Design review of a minibinder for a Daphnia C1q domain-containing protein

The surface under review brings together the two ends of the target chain: a strand near the N-terminus and a partly helical C-terminal tail, with a loop nearby. The target is a C1q domain-containing protein from Daphnia, possibly just one domain of it, and the binder is an 83-residue minibinder. All structures and binding effects here are computed, not measured.

Target sequence: MIGTVDVKSTPTYFYAQMTSSYSTVNTAVPFGSAKVNVGNAFTPSTGIFVAPTQGRYYFAYSGISGSTGALRVDLQLKAGTANWALVGEANSNGGFQTCALHSTLDLLKGDQVRLYLTSGTIYENTQYLYTNYVGWLMEDTDLTV

Starting binder: DLERELAARLSSAQTPDEVRRVAAEFSSDVELVIVKENDRTRKVIFAFRRRSSGDVFALKFRRDDSGRLVLLKLIENHYVERR

Predicted complex (target, then binder):
Amino acid sequence: MIGTVDVKSTPTYFYAQMTSSYSTVNTAVPFGSAKVNVGNAFTPSTGIFVAPTQGRYYFAYSGISGSTGALRVDLQLKAGTANWALVGEANSNGGFQTCALHSTLDLLKGDQVRLYLTSGTIYENTQYLYTNYVGWLMEDTDLTV
Amino acid sequence: DLERELAARLSSAQTPDEVRRVAAEFSSDVELVIVKENDRTRKVIFAFRRRSSGDVFALKFRRDDSGRLVLLKLIENHYVERR
């Protein structure tokens, strides 16, 4: 180390909520806006996170199913130029039930992460804000020798 | 780009003072802030602060058998934290 300074990754984290239900199956889940988007790595309109640095990231989703039940929300990873791959799934089998997922991912710069609706409805109302999606850089793994 | 051009100029640098001199000759906007080297892995990192923005970029190298630095990666999106 030269001098008394340290070098850290620029902070990267986001927090997104929905304002209305979403039920377009077999699509990436979009968000109207993000309440927090430090580092601007998350694009609300597409729902896509792009890792700005190599590191360990945390992602979490929770939401509630619509009245007809069965909700499946996938967390997906696109590593480099590869196809989107399943990381994990939040699932509920009944109406108005909470489902959630959490994942720690080691990402390279440019890797992409999204939520993907495979079935059902993400139920949302502006008074309740059931849908919460967060992600952040936990640890920079790029500056090691 | 300018960062890759700086990396090319650093390929024969052997000491931190030499790195600082080369960087200063290259641009008044860059300041060397961190040097990391591991002889076992042969990896070397120089991190530079841009005076104009405060941003930090780093150049990660591998030292080859002849002692020259071969650029592995440009690392961006960092900052200096003072204690």

The model finds no reliable binding position for the starting design. Every swap is in the binder, and each variant is compared with the working design, the best one so far.

The first variant combines E37P, I75K and H78L, and is a far better predicted binder. Binder Lys75, on strand 4, forms salt bridges with target Asp140 and Asp142, hydrogen-bonds to Thr53 and lies against Leu143. Leu78, on strand 5, rests on target Val7, Lys8, Ser9 and Leu143, while Pro37 only grazes target Val145. A positive charge beside acids and a leucine beside nonpolar groups both make chemical sense, though their contributions cannot be separated. This becomes the working design.

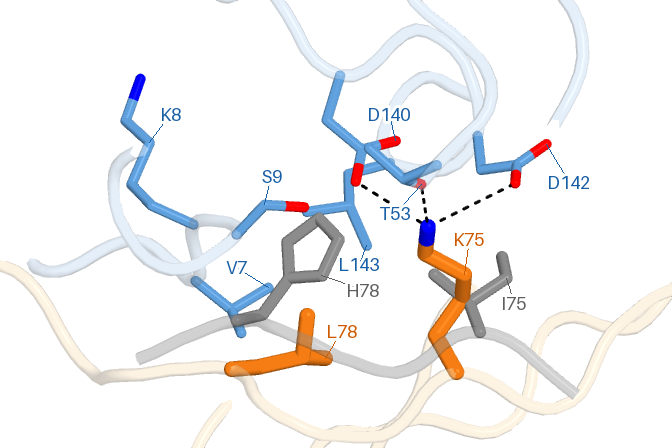
H78L and I75K near target Val7, Asp140, Asp142 and Leu143, with old side chains gray, new ones orange and target residues blue. Dashes in these pictures mark polar contacts in a single prediction; the text counts only contacts that most of the models share.

With K36D, L78F, E81M and R83Y, predicted binding is much weaker, and no dependable pose remains. Binder Lys36 pairs with target Asp6, and binder Glu81 with target Lys8. The swaps reverse the first charge and erase the second, which may explain the loss, although the leucine at 78 goes too.

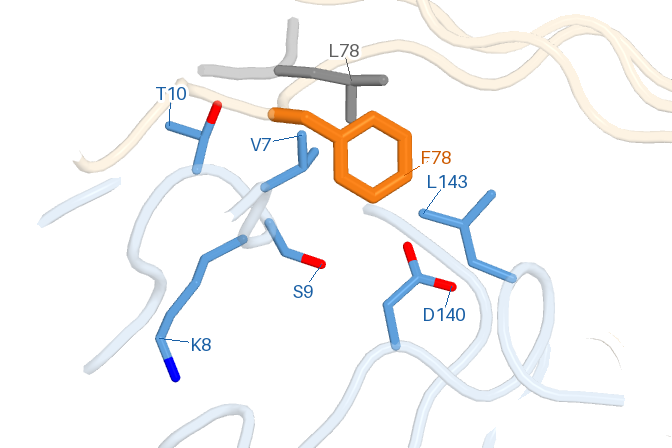
L78F beside target Val7, Lys8, Ser9 and Leu143.

I34T, K60A and L78M together are predicted to destabilize the complex severely, leaving the binder's placement uncertain. Binder Ile34 covers target Val5 to Val7, and threonine offers less nonpolar surface. Alanine cannot reproduce the hydrogen bonds from binder Lys60 to the backbone of target Asp142 and Thr144.

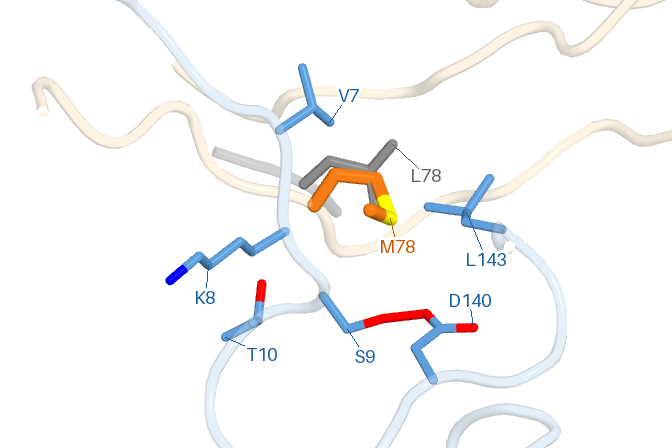
L78M with target Val7 to Thr10 and Leu143.

The next variant carries I34H, N38L, E76R and R82V, and is more likely to bind, by the model. On strand 1, His34 keeps the isoleucine's contacts and also reaches target Thr4. Leu38 trades the asparagine's hydrogen bond to target Val145 for contact with Thr144. Val82 touches target Gly3 where arginine touched Val5, and loop position 76 has no lasting contact either way. Binder Lys43 and Ile45 lose touch with target Val145, while binder Lys60 shifts a hydrogen bond from Thr144 to Val145. No single swap can claim the gain, and all four enter the working design.

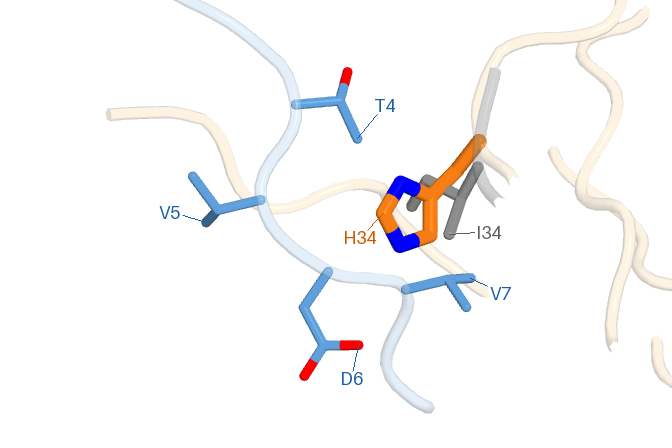
I34H alongside target Thr4 to Val7.

Combining L38M, L78N, Y79F and V82R is predicted to diminish binding sharply, and the pose becomes unreliable. Binder Tyr79 lies along target Lys8 to Thr10, with a backbone hydrogen bond to Lys8. Phenylalanine keeps its ring, so the polar asparagine at 78 is perhaps the likelier culprit, but the swaps are confounded.

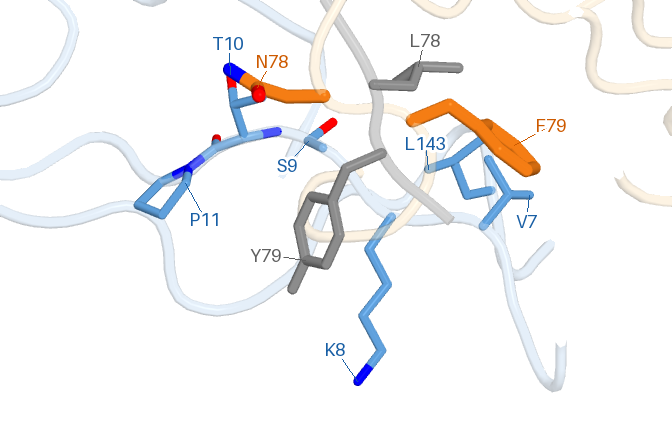
Y79F and L78N, overlaid on the earlier design's pose, near target Val7 to Pro11 and Leu143.

Y79E alone gives a far poorer predicted binder. Glutamate retains the backbone bond to target Lys8 and still touches Lys8 and Thr10, but loses Ser9 and forms no salt bridge with the lysine. Binder Lys75 picks up target Leu143, without rescuing the result. The tyrosine's broad side chain appears to supply something that backbone pairing cannot.

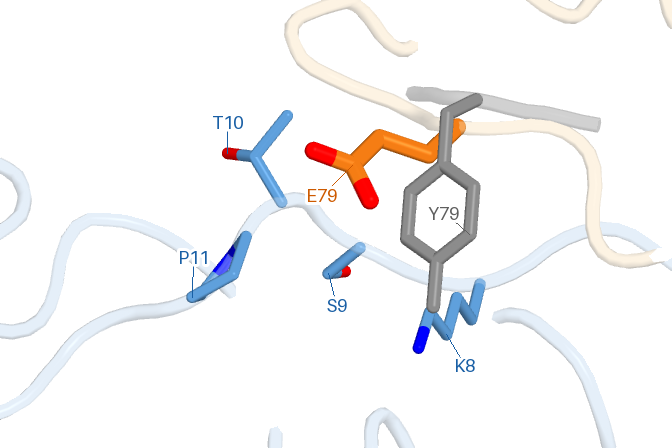
Y79E next to target Lys8 to Pro11.

When H34A, V80L and E81R are made together, predicted binding falls steeply. Ala34 just brushes target Val5, where histidine spanned Thr4 to Val7. Arg81 replaces a salt bridge to target Lys8 with a close approach of positive charges, and loses the backbone bond to Val5. Leu80 moves from target Thr4 to Val5 and Val7, and binder Val82 leaves target Gly3. Lost coverage and repulsion plausibly outweigh the new contacts.

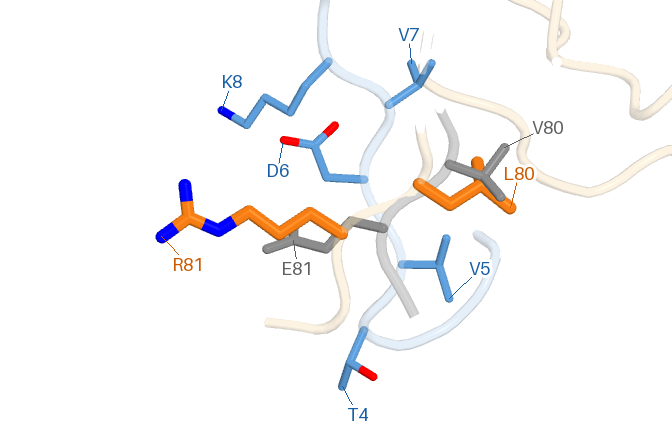
E81R and V80L with target Thr4 to Lys8.

By itself, Y79Q makes the design much less likely to bind, by the model, which no longer settles on a pose. Glutamine is neutral, so the glutamate's charge is unlikely to be the whole problem at this position. Both swaps remove the ring that lies along target Lys8 to Thr10.

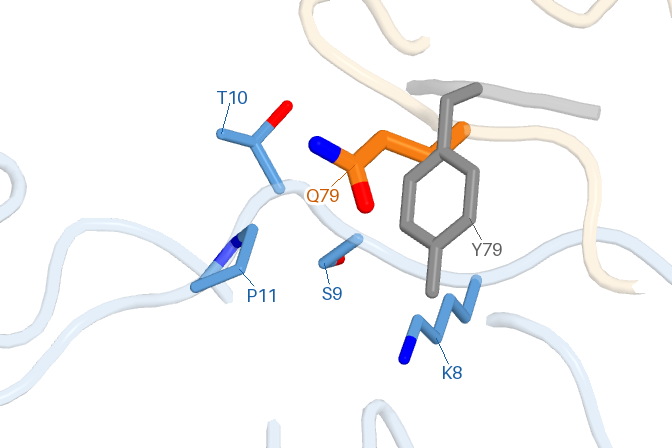
Y79Q beside target Lys8 to Pro11.

The set L38M, K73R, Y79M and R83Y is predicted to destabilize the complex greatly. Met38 lacks the leucine's steady contact with target Thr144, and Met79, like glutamate, keeps the backbone bond but misses target Ser9. Arg73 preserves the salt bridge to target Asp142, and Tyr83 pairs with the backbone of target Thr4 instead of Gly3. Binder Lys60 exchanges its bond to target Val145 for a salt bridge with Asp142. Thinner packing at 38 and 79 may be responsible.

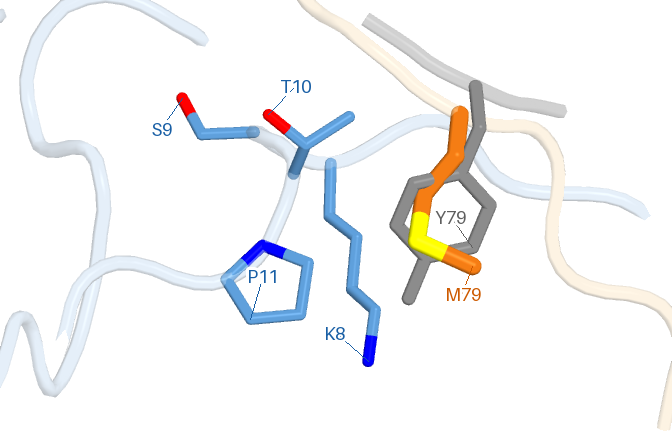
Y79M against target Lys8 to Pro11.

The single swap L78Q leaves predicted binding far weaker, with no trustworthy pose. Binder Leu78 sits against target Val7, Lys8 and Ser9. Glutamine is similar in size but ends in a polar amide, suggesting that this site depends on nonpolar contact.

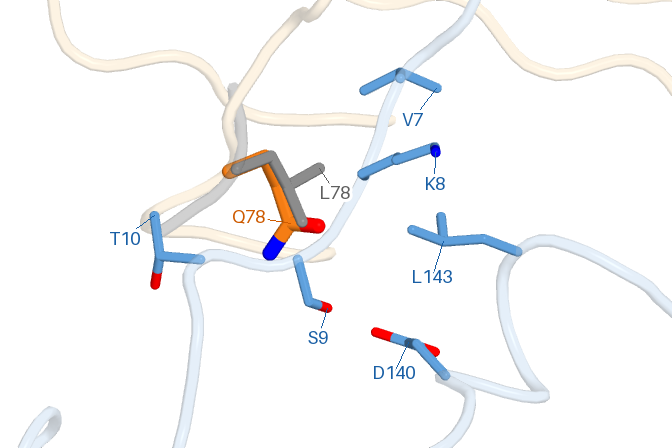
L78Q, overlaid on the earlier design's pose, near target Val7 to Thr10 and Leu143.

H34R, L38F, L78Y and E81S yield a much poorer predicted binder that the model cannot place reliably. Three binder positions that press against the target become bulkier, and serine cannot maintain the salt bridge to target Lys8. Either crowding or the missing charge could matter.

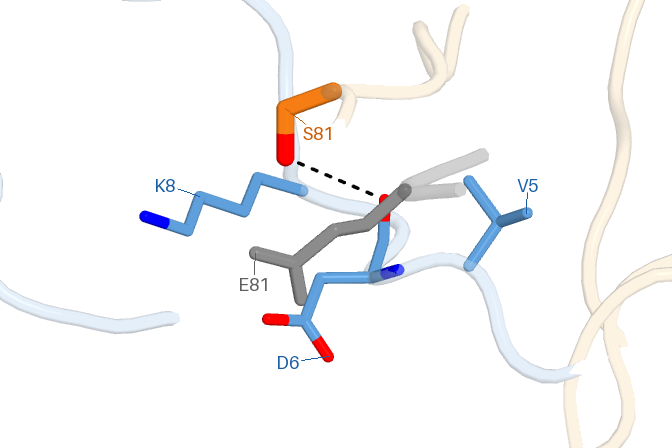
E81S near target Val5, Asp6 and Lys8.

A variant with L38A, Y79Q, V82A and R83K is predicted to diminish binding heavily, again without a firm pose. The alanines shorten side chains that touch target Thr144 and Gly3. Since Y79Q has this effect alone, little can be learned about its companions.

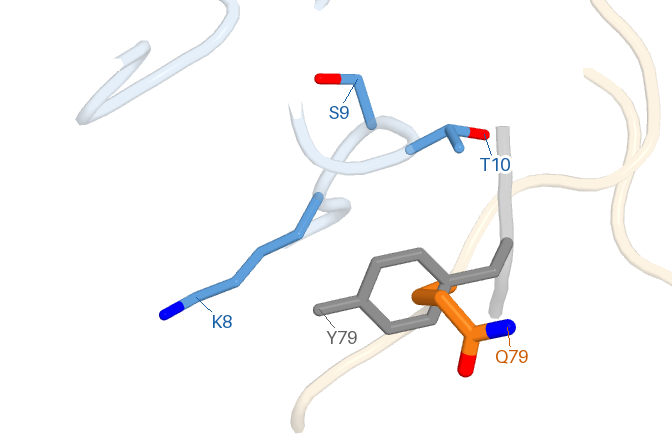
Y79Q with target Lys8, Ser9 and Thr10.

After I45D, K75Y, E81D and V82A, the design is far less likely to bind, by the model, and its position is unresolved. Aspartate puts a charge on strand 2 where binder Ile45 meets target Leu143, and Tyr75 cannot form salt bridges with target Asp140 and Asp142. Both seem poor matches, and the shorter acid at 81 may also struggle to reach target Lys8.

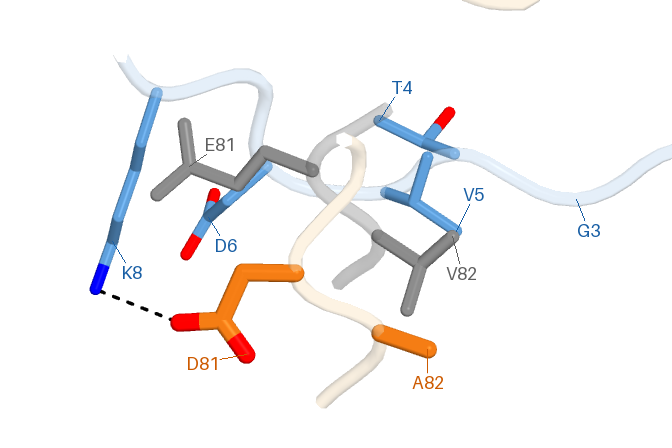
E81D and V82A near target Gly3 to Asp6 and Lys8.

Predicted binding drops a long way with H34Y, L78D and Y79Q, and no convincing pose emerges. The variant repeats the costly glutamine at 79 and places an acid where binder Leu78 meets target Val7, so the larger ring at 34 cannot be judged separately.

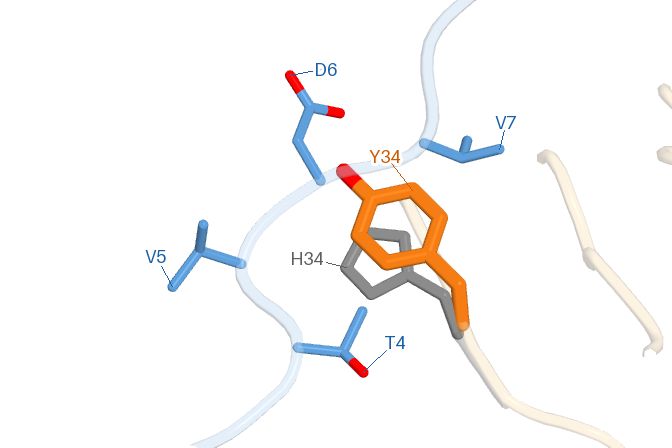
H34Y, overlaid on the earlier design's pose, beside target Thr4 to Val7.

L59H, on strand 3, is predicted to boost binding. Neither leucine nor histidine makes steady contact with the target, so the residue's own contacts do not explain the gain. Elsewhere, binder Leu38 gains contact with target Leu143, binder Thr41 touches target Val145, and binder Lys60 forms a salt bridge with target Asp142. The effect may be an indirect adjustment of the fit around the tail. His59 joins the working design.

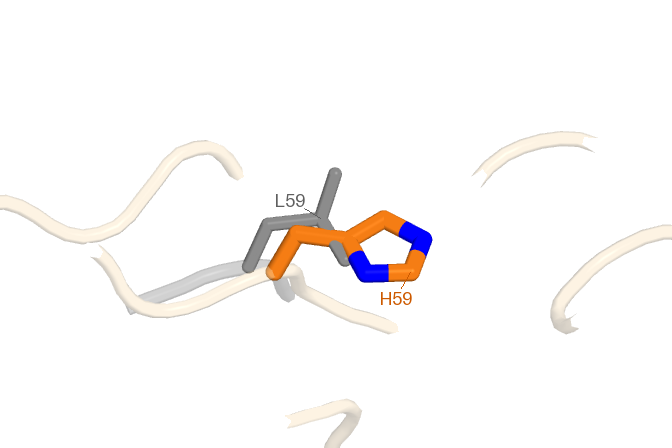
L59H, with no target residue close enough to be drawn.

L38N, which restores the starting residue, is predicted to destabilize the complex markedly. Leucine spans target Leu143, Thr144 and Val145, whereas asparagine reaches only Val145 and hydrogen-bonds to its backbone. Binder Lys60 loses its own bond to that backbone, although binder Leu78 gains contact with target Leu143. Nonpolar coverage of the tail seems worth more here than the asparagine's hydrogen bond.

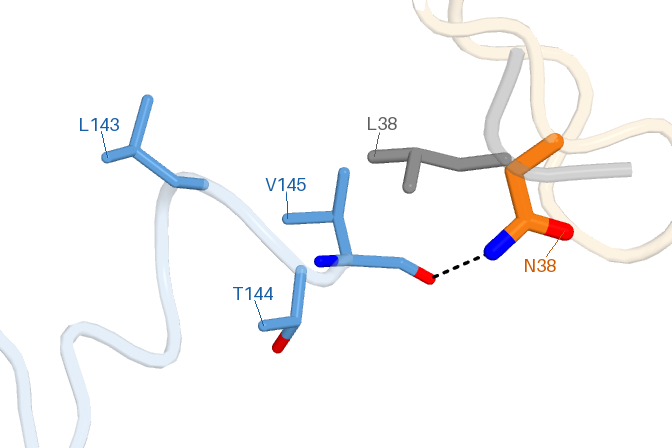
L38N with target Leu143, Thr144 and Val145.

The best design overall carries I34H, E37P, N38L, L59H, I75K, E76R, H78L and R82V. It is a far better predicted binder than the start, and its modelled interface is confident.

Final binder: DLERELAARLSSAQTPDEVRRVAAEFSSDVELVHVKPLDRTRKVIFAFRRRSSGDVFAHKFRRDDSGRLVLLKLKRNLYVEVR

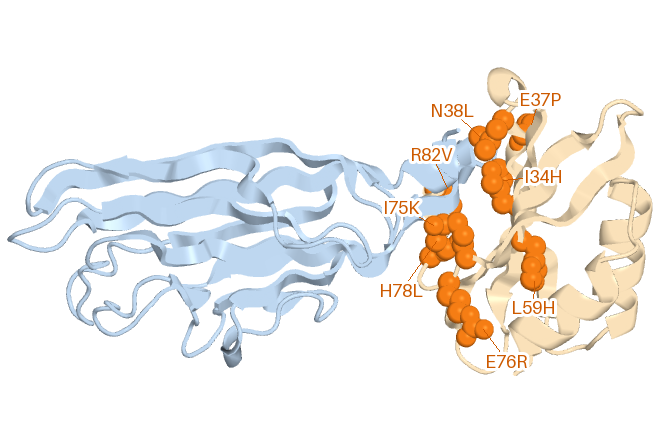
The whole final complex, with the target pale blue, the binder pale orange and side chains that differ from the start as orange spheres.

The predictions favor a binder that pairs with the target's N-terminal strand while holding its C-terminal tail. Binder residues 77, 79, 81 and 83 make backbone hydrogen bonds to target Thr10, Lys8, Asp6 and Thr4, respectively. The best-supported side chains, each tested by a single swap, are leucine at 78 against target Val7 to Ser9, tyrosine at 79 along Lys8 to Thr10, and leucine at 38 over Leu143 to Val145. Histidine at 59 is also favored, apparently indirectly.

On evidence from combined swaps and contacts, the predictions also favor matched charges: binder lysines at 60, 73 and 75 around target Asp142, with Lys75 also reaching Asp140, binder Lys36 facing target Asp6, and binder Glu81 facing target Lys8. Binder His34 covers target Val5 to Val7, and binder Ile45 gives target Leu143 a nonpolar partner. The changes to avoid are polar replacements at 38 or 78, loss of the ring at 79 and, less certainly, removing or reversing those paired charges.